A lone lysine, carried on a helix, stands out in a binding site otherwise built from strands and loops and rich in hydrophobic side chains. The site belongs to a bacterial reactive intermediate/imine deaminase, and its partner here is a 91-residue minibinder. All structures and binding outcomes below are computed predictions, and none has been measured in an experiment.

Target sequence: MKIISTPDAPPSTSPVSQAVACNGFVFIGGQMPRDSLDGSIPVEPARQMALTLQHCRALLHAAGSGPERVALVTVFLTDLSIKPLVNEAFSKFFGAHRPARNLVEVSAIGEGAIVEVAMIAAL

Starting binder: GSKTVTARVTLEFPADGSEKRIVKYEIVADSDDDDDNDEALASMALALAIQSGQSPAAAELFNGEDMSVEVEVEDLGDGRREVTVRVTVRN

Modelled complex:
Amino acid sequence: MKIISTPDAPPSTSPVSQAVACNGFVFIGGQMPRDSLDGSIPVEPARQMALTLQHCRALLHAAGSGPERVALVTVFLTDLSIKPLVNEAFSKFFGAHRPARNLVEVSAIGEGAIVEVAMIAAL
Amino acid sequence: GSKTVTARVTLEFPADGSEKRIVKYEIVADSDDDDDNDEALASMALALAIQSGQSPAAAELFNGEDMSVEVEVEDLGDGRREVTVRVTVRN
């Protein structure tokens, strides 16, 4: 098992498992919409979604993968009404690629976040 | 050593076909060593548990020399399922 990290995604509050590579896959841990420089979380759902996907992209790249190799995305939302916003962000991030998706409502994520994204991709 | 992360998730599949919901979940890590990668493994186990509530066989595709994935699905009735996923990673 190989630990994947990059300074281009926020450090975790525990030491260092932003993602792991194992068995021909990279497993990206749940990414929060936290700014990499100051740790803040934007208020706007669209900016949270864009920033979270930016972190996922950085980790995919650090693993030697990319958005076109993503097999499964899990999106945690505090409010399912923003699903059209998630769909728009996915179209921009994945282009013509269509990964499998879990879209799941949760009661809370924390720190003012309304979205969190995890990914499984091929290496 | 080895590390096992277990996710247990209760999912609700609404009769109207709307998106499934997490009713509750629990994540437990059991490790022989102090280990810094629990968050990624926990996220993996949870994602696989959510997916396996719909397609249980798919999780076994991640089995390999360094990793095993075990899935148990229990139908609770009334549109709910309890899914347990155990991910074991070997070093």
């Amino acid at each position: 098992m190989k630990i994947i990290s990059t300074p281009d995604a926020p450090p975790s509050t525990s030491p260092v498992s932003q993602a792991v590579a194992c068995n021909g896959f990279v497993f990206i841990g749940g990414q929060m919409p936290r700014d990499s420089l100051d740790g803040s979380i934007p208020v706007e759902p669209a900016r949270q979604m864009a920033l979270t996907l930016q972190h996922c992209r950085a980790l995919l790249h650090a693993a030697g993968s990319g958005p076109e190799r993503v097999a499964l995305v899990t999106v945690f939302l505090t409010d399912l009404s923003i699903k059209p916003l998630v769909n728009e962000a996915f179209s921009k991030f994945f282009g013509a690629h269509r990964p499998a998706r879990n879209l799941v409502e949760v009661s809370a994520i924390g720190e003012g976040a309304i979205v969190e994204v995890a990914m499984i991709a091929a290496l | 050593g080895s590390k096992t992360v277990t996710a247990r998730v209760t999912l609700e599949f609404p009769a109207d076909g709307s998106e499934k919901r997490i009713v509750k979940y629990e994540i437990v890590a059991d490790s022989d060593d102090d280990d810094d990668n629990d968050e990624a493994l926990a996220s993996m186990a949870l994602a696989l548990a959510i997916q396996s509530g719909q397609s249980p066989a798919a999780a076994e595709l991640f089995n390999g020399e360094d990793m095993s994935v075990e899935v148990e699905v229990e139908d609770l009735g009334d549109g709910r399922r309890e899914v347990t996923v155990r991910v074991t990673v070997r070093n």

That lysine, the target's Lys83, forms a salt bridge with binder Glu19. The binder's first helix lies across target residues including Val20, Phe27 and Phe76, while its second helix and third strand meet the region around target Asn23. Each variant is made from the incumbent, the best design so far, and its mutations are carried forward only if it improves on that design.

## Variant 1: L61N

Next to the incumbent, the L61N variant is predicted to bind worse. Leu61, in the binder's second helix, only grazes target Phe25, yet with asparagine the binder cannot be placed reliably. So slight a contact hardly explains the result; asparagine, a poor helix former, may unsettle the binder itself.

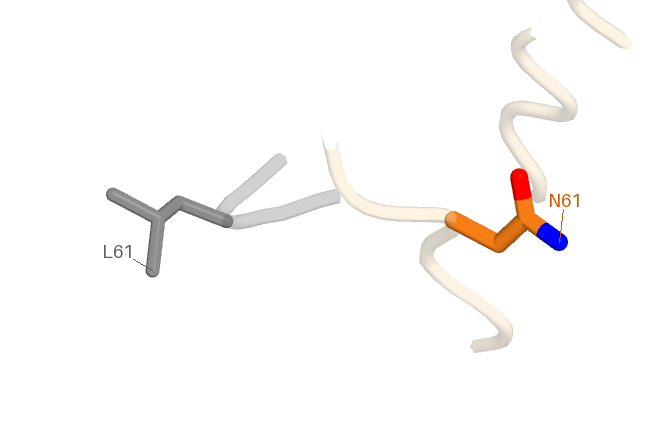
L61N laid onto the earlier pose, with the old side chain gray and the new one orange; target residues, blue in close-ups, are too distant to appear here. Only one of the repeated predictions is pictured each time, with dashes for its possible hydrogen bonds; a bond that most other predictions lack is treated as absent in the text.

## Variant 2: F62D

The short version for F62D: worse binding is predicted. Binder Phe62, also in the second helix, rests against target Phe25, Phe27 and Ile120, and its backbone hydrogen-bonds to Asn23. The aspartate variant has no dependable binding geometry, plausibly because a carboxylate is costly to bury in this hydrophobic patch.

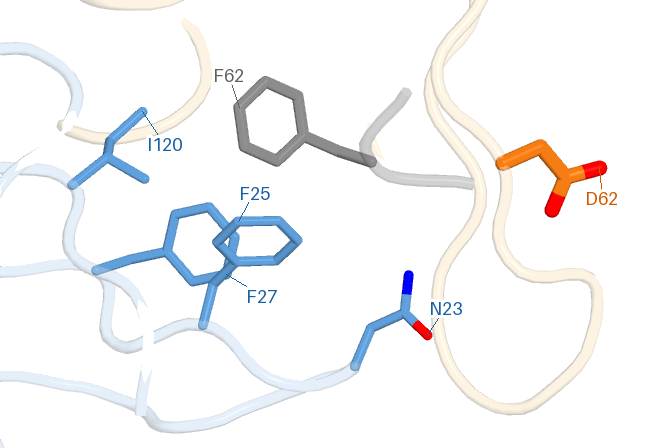
F62D laid onto the earlier pose, beside target Asn23, Phe25, Phe27 and Ile120.

## Variant 3: A40I

A40I is expected to weaken binding. Ala40, in the binder's first helix, fits against target Ala19 and Val20, and with isoleucine the placement becomes uncertain. The helix probably lies too close to the target here to admit a branched side chain.

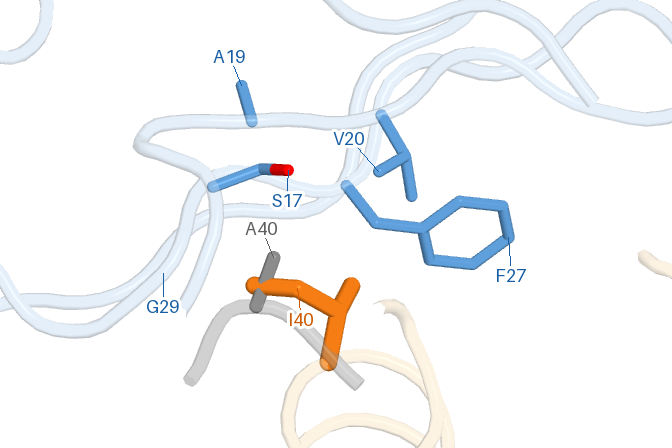
A40I among target Ser17, Ala19, Val20, Phe27 and Gly29.

## Variant 4: L61I

Think of L61I as neutral for predicted binding. Isoleucine brushes target Phe25 just as leucine does. Together with the asparagine result, this suggests that hydrophobic character matters more than exact shape at binder position 61.

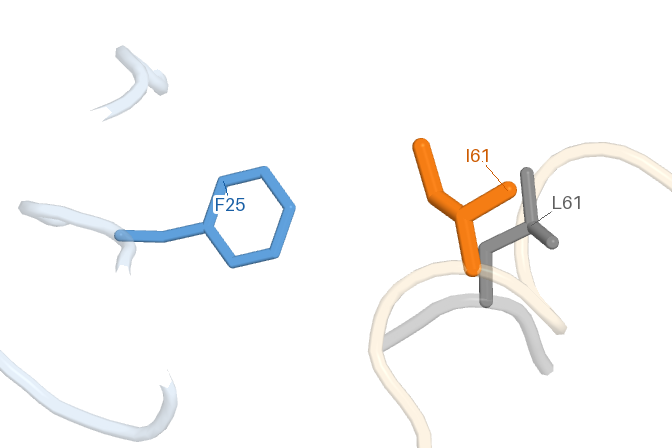
L61I beside target Phe25.

## Variant 5: M67Y

Compared with the incumbent, M67Y is modelled as binding worse. Met67, on the binder's third strand, lies against target Cys22, Asn23 and Phe27, whereas the tyrosine variant yields no trustworthy arrangement. A flexible chain may settle where a rigid ring cannot. The starting design remains the incumbent.

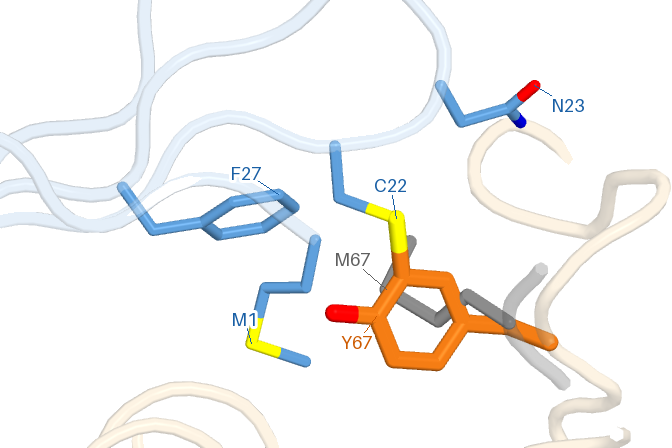
M67Y with target Met1, Cys22, Asn23 and Phe27.

## Variant 6: K20P

In short, K20P is predicted to improve binding. Lys20, in a binder loop, hydrogen-bonds to target Asn102; proline trades this for a backbone-to-backbone hydrogen bond with target Glu105. Binder Ile22 also gains a backbone bond to Glu105 and packing against target Val106. Proline's ring may hold the loop in a shape suited to pairing with the target strand. The mutation is kept.

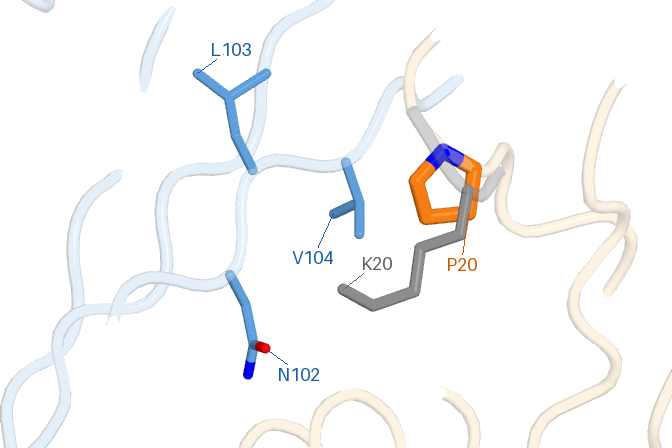
K20P alongside target Asn102, Leu103 and Val104.

## Variant 7: Q51S

Q51S is expected to leave binding as it is. Gln51, in the binder's first helix, leans on target Leu72 and Asn102, while serine scarcely reaches Asn102. Binder Asn37 also loses contact with target Val20. The glutamine's packing apparently contributes little, and the incumbent stands.

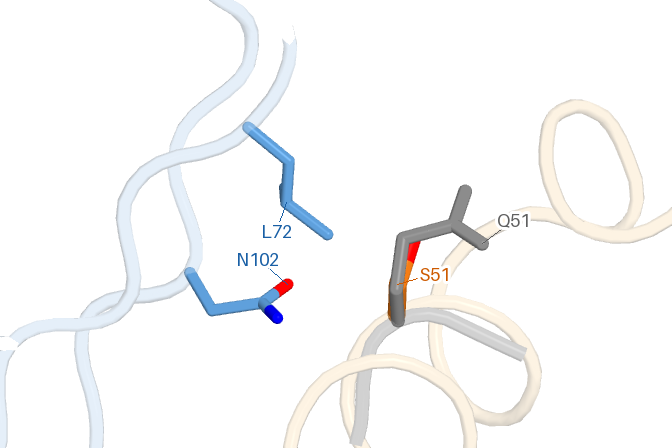
Q51S near target Leu72 and Asn102.

## Variant 8: Q51R

Think of Q51R as a large upgrade to predicted binding. Arginine keeps the contact with target Leu72 and, in place of packing against Asn102, hydrogen-bonds to the backbone of target Arg101. Its length probably lets it lay a hydrocarbon stem on the leucine while delivering a donor to a backbone carbonyl. This variant becomes the incumbent.

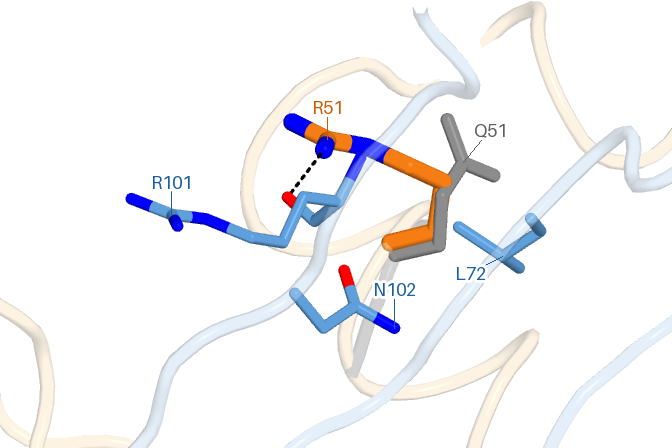
Q51R with target Leu72, Arg101 and Asn102.

## Variant 9: K3I and S55D

Next to the incumbent, the variant with K3I and S55D is predicted to bind better. On the binder's first strand, Ile3 just reaches target Met1, where Lys3 had no persistent contact. Binder loop position 55 has no steady partner before or after, and binder Asn37 loses its contact with Met1. These contacts do not explain the gain, and neither mutation can be credited alone. Both are kept.

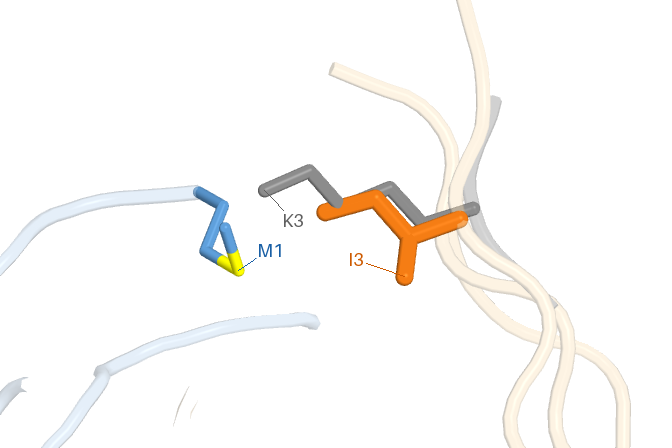
K3I beside target Met1.

## Variant 10: I22L

The short version for I22L: no change in binding is expected. On the binder's second strand, leucine gives up isoleucine's contact with target Val104 but retains Phe76, Val106 and the backbone bond to Glu105. Either aliphatic side chain seems adequate, and Ile22 stays.

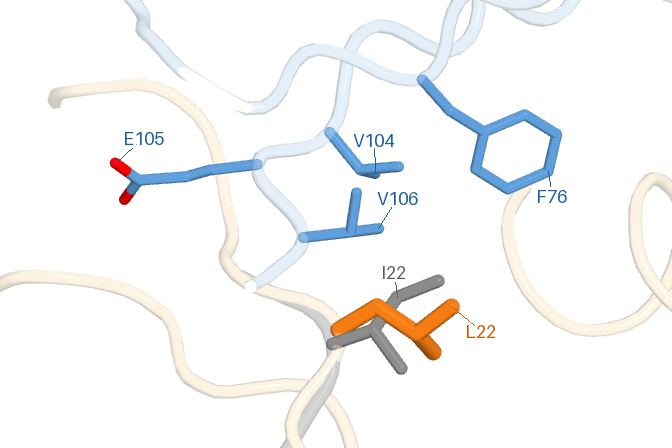
I22L against target Phe76, Val104, Glu105 and Val106.

## Variant 11: P20M

P20M is expected to weaken binding greatly. Methionine preserves the backbone bond to target Glu105 and adds packing against Asn102 and Val104, although binder Ile22 loses target Val106. Since flexible lysine and methionine both trail proline, backbone restraint probably matters more here than added contact.

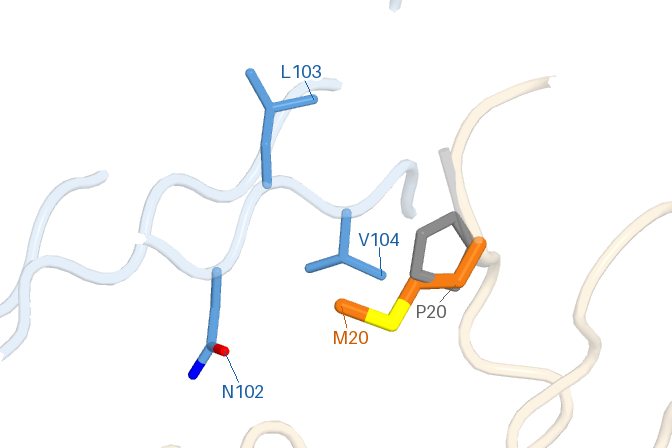
P20M alongside target Asn102, Leu103 and Val104.

## Variant 12: E19R

E19R amounts to a severe downgrade in predicted binding. Binder Glu19 pairs with target Lys83 and rests on Leu80 and Leu103. Arginine retains the Leu103 contact but brings a positive charge close to the lysine. Binder Pro20, Arg21 and Ile22 all lose their interactions with target Glu105, suggesting that repulsion pries the adjoining segment away.

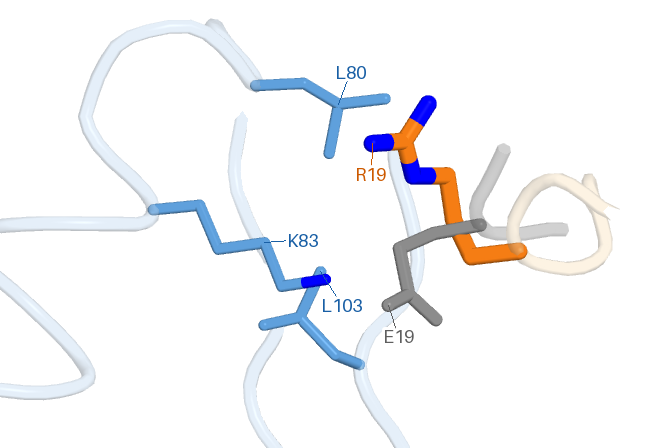
E19R with target Leu80, Lys83 and Leu103.

## Variant 13: E65K

The E65K variant is predicted to bind about as well as the incumbent. In this binder loop, glutamate and lysine alike only skim target Asn23. The charge reversal is presumably tolerated because no salt bridge to the target is at stake. It is not retained.

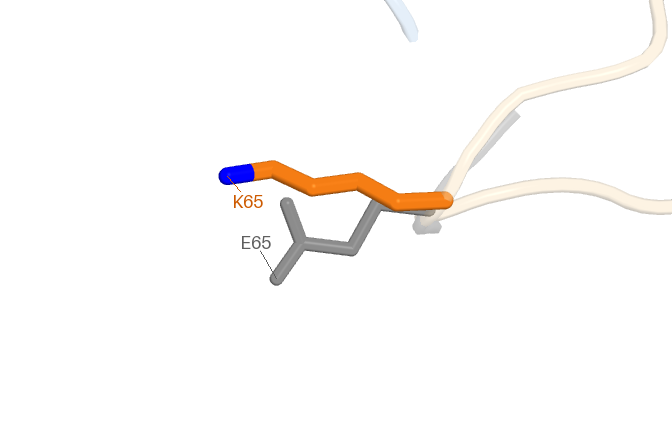
E65K, with no target residue near enough to be drawn.

## Variant 14: M44F

In brief, M44F is predicted to worsen binding. Met44, in the binder's first helix, sits against target Phe27. Phenylalanine also reaches target Ile120, but binder Leu48 loses its own contact there. New contacts from binder Glu19 to target Lys83 and binder Arg51 to target Asn102 do not compensate. The ring may be crowding out a well-placed neighbor.

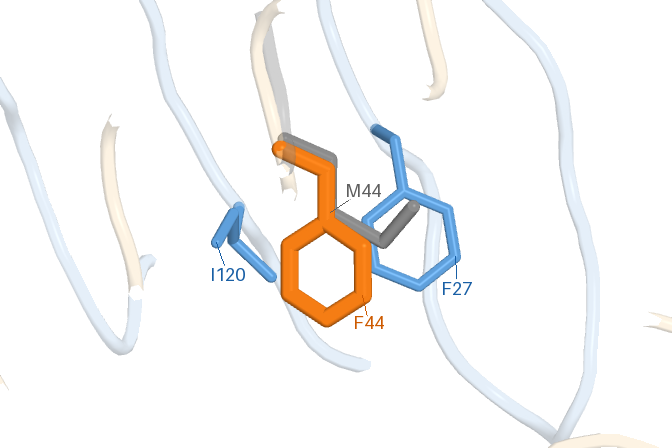
M44F against target Phe27 and Ile120.

## Variant 15: R51Y and M67W

R51Y with M67W is expected to weaken binding sharply. Binder Tyr51 touches target Leu72, Ala100 and Asn102, and its backbone bonds to Asn102, but arginine's bond to target Arg101 is gone. Binder Trp67 adds target Phe25 to methionine's contacts, while binder Leu41 loses target Val20. Earlier variants make both the missing arginine and the ring at position 67 plausible causes, and their shares cannot be separated.

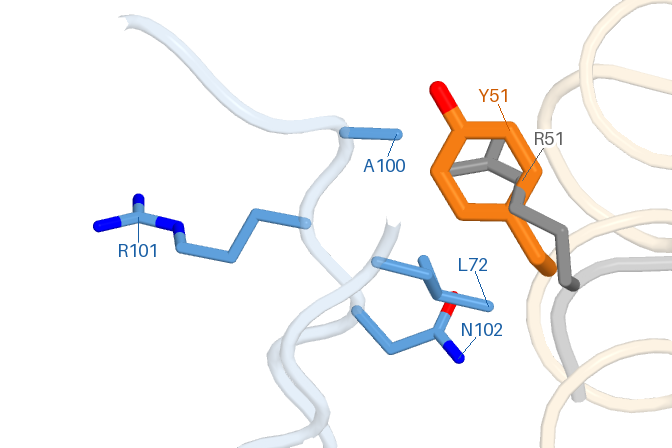
R51Y among target Leu72, Ala100, Arg101 and Asn102.

## Variant 16: L48G and E65M

Think of L48G with E65M as a major downgrade to modelled binding. In the incumbent, binder Leu48 covers target Ile120 and binder Glu65 grazes target Asn23; the variant cannot be positioned with any certainty. Glycine is the likelier cause, since it removes a hydrophobic side chain and tends to loosen helices, but neither mutation is tested alone.

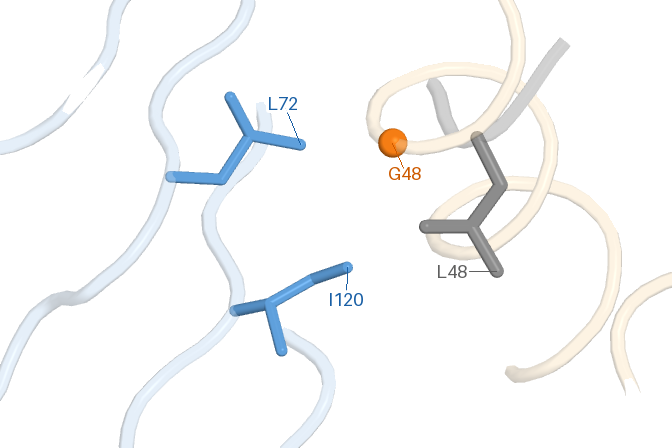
L48G near target Leu72 and Ile120.

## Variant 17: S43F and R51Q

Against the incumbent, the variant with S43F and R51Q is computed to bind worse. Binder Ser43 nestles against target Gly29 and hydrogen-bonds to the backbone of Gly30. Phenylalanine loses that bond while spreading to target Phe76, Glu116 and Ala118. Binder Gln51 gives up the bond to target Arg101, and target Met1 exchanges binder Val89 for Asn37. Reverting position 51 could account for the whole decline, so the effect of Phe43 remains unknown.

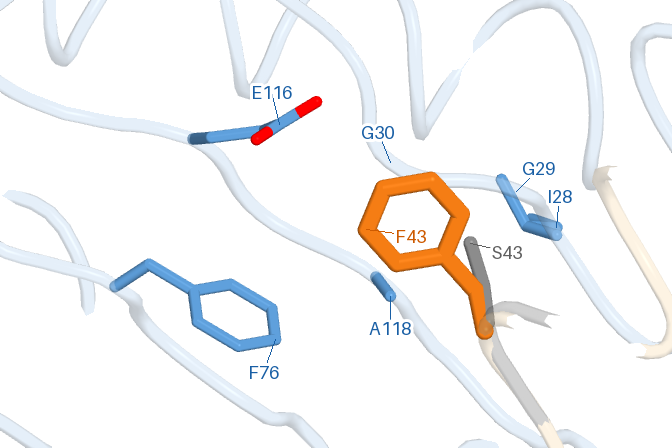
S43F among target Ile28, Gly29, Gly30, Phe76, Glu116 and Ala118.

## Variant 18: D36A

The short version for D36A: predicted binding is about the same. Binder Asp36 bonds through its backbone to target Ser17 in the starting design, but in the incumbent it merely brushes target Pro15. Alanine makes no lasting contact, and there is apparently little to lose. The incumbent stands.

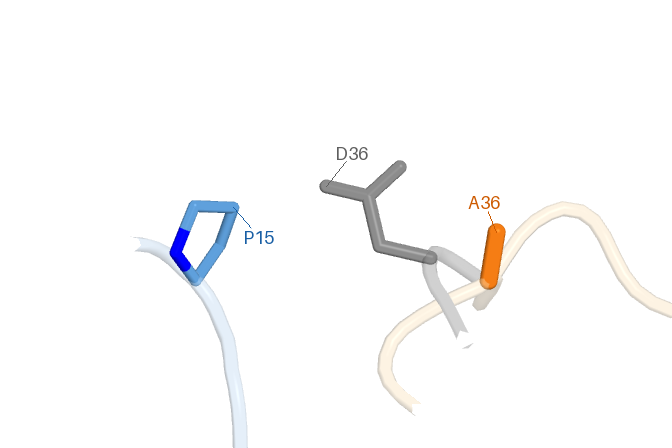
D36A near target Pro15.

## Variant 19: A47S

A47S is expected to improve binding. In the binder's first helix, Ala47 hydrogen-bonds through its backbone to target Asn102. Serine keeps that bond and adds one to target Thr74, so the gain plausibly comes from satisfying a polar partner with very little extra bulk. The mutation is kept.

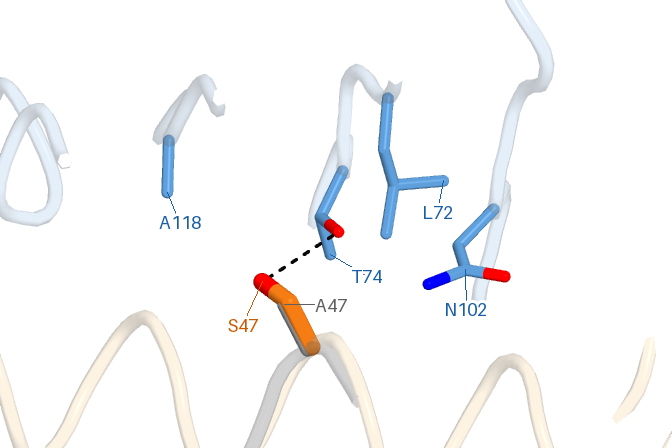
A47S with target Leu72, Thr74, Asn102 and Ala118.

## The resulting design

The best design overall is variant 19, which carries K3I, K20P, A47S, Q51R and S55D. It is predicted to bind far better than the starting design, and its interface is modelled with confidence.

Final binder: GSITVTARVTLEFPADGSEPRIVKYEIVADSDDDDDNDEALASMALSLAIRSGQDPAAAELFNGEDMSVEVEVEDLGDGRREVTVRVTVRN

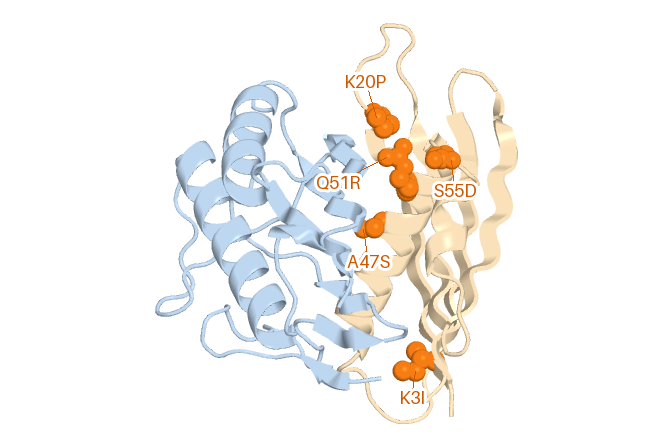
The whole final complex, with the target pale blue, the binder pale orange and the side chains that differ from the start as orange spheres.

## What the target wants

The predictions favor a binder whose first helix combines hydrophobic packing with well-placed hydrogen bonds. A small residue suits binder position 40. Met44, Leu46, Leu48 and Ile50 cover the target's Phe27, Phe76, Val104 and Ile120, although positions 46 and 50 are never varied. Serine at binder position 47 reaches target Thr74, and arginine at 51 reaches the backbone of target Arg101.

Beside the helix, they favor an acidic residue at binder position 19 facing target Lys83, proline at 20, and isoleucine or leucine at 22, with the backbone paired to target Glu105. Near target Phe25 and Phe27, they favor an aliphatic residue at binder position 61, phenylalanine at 62 and methionine at 67. Binder positions 36 and 65 appear tolerant.

The changes to avoid, on these predictions, are a positive charge opposite target Lys83, a flexible replacement for binder Pro20, polar residues at binder positions 61 and 62, added bulk at 40, aromatic rings at 44 or 67, and probably glycine at 48. A side chain that touches more of the target does not necessarily improve predicted binding, particularly when a neighbor loses its contact in exchange.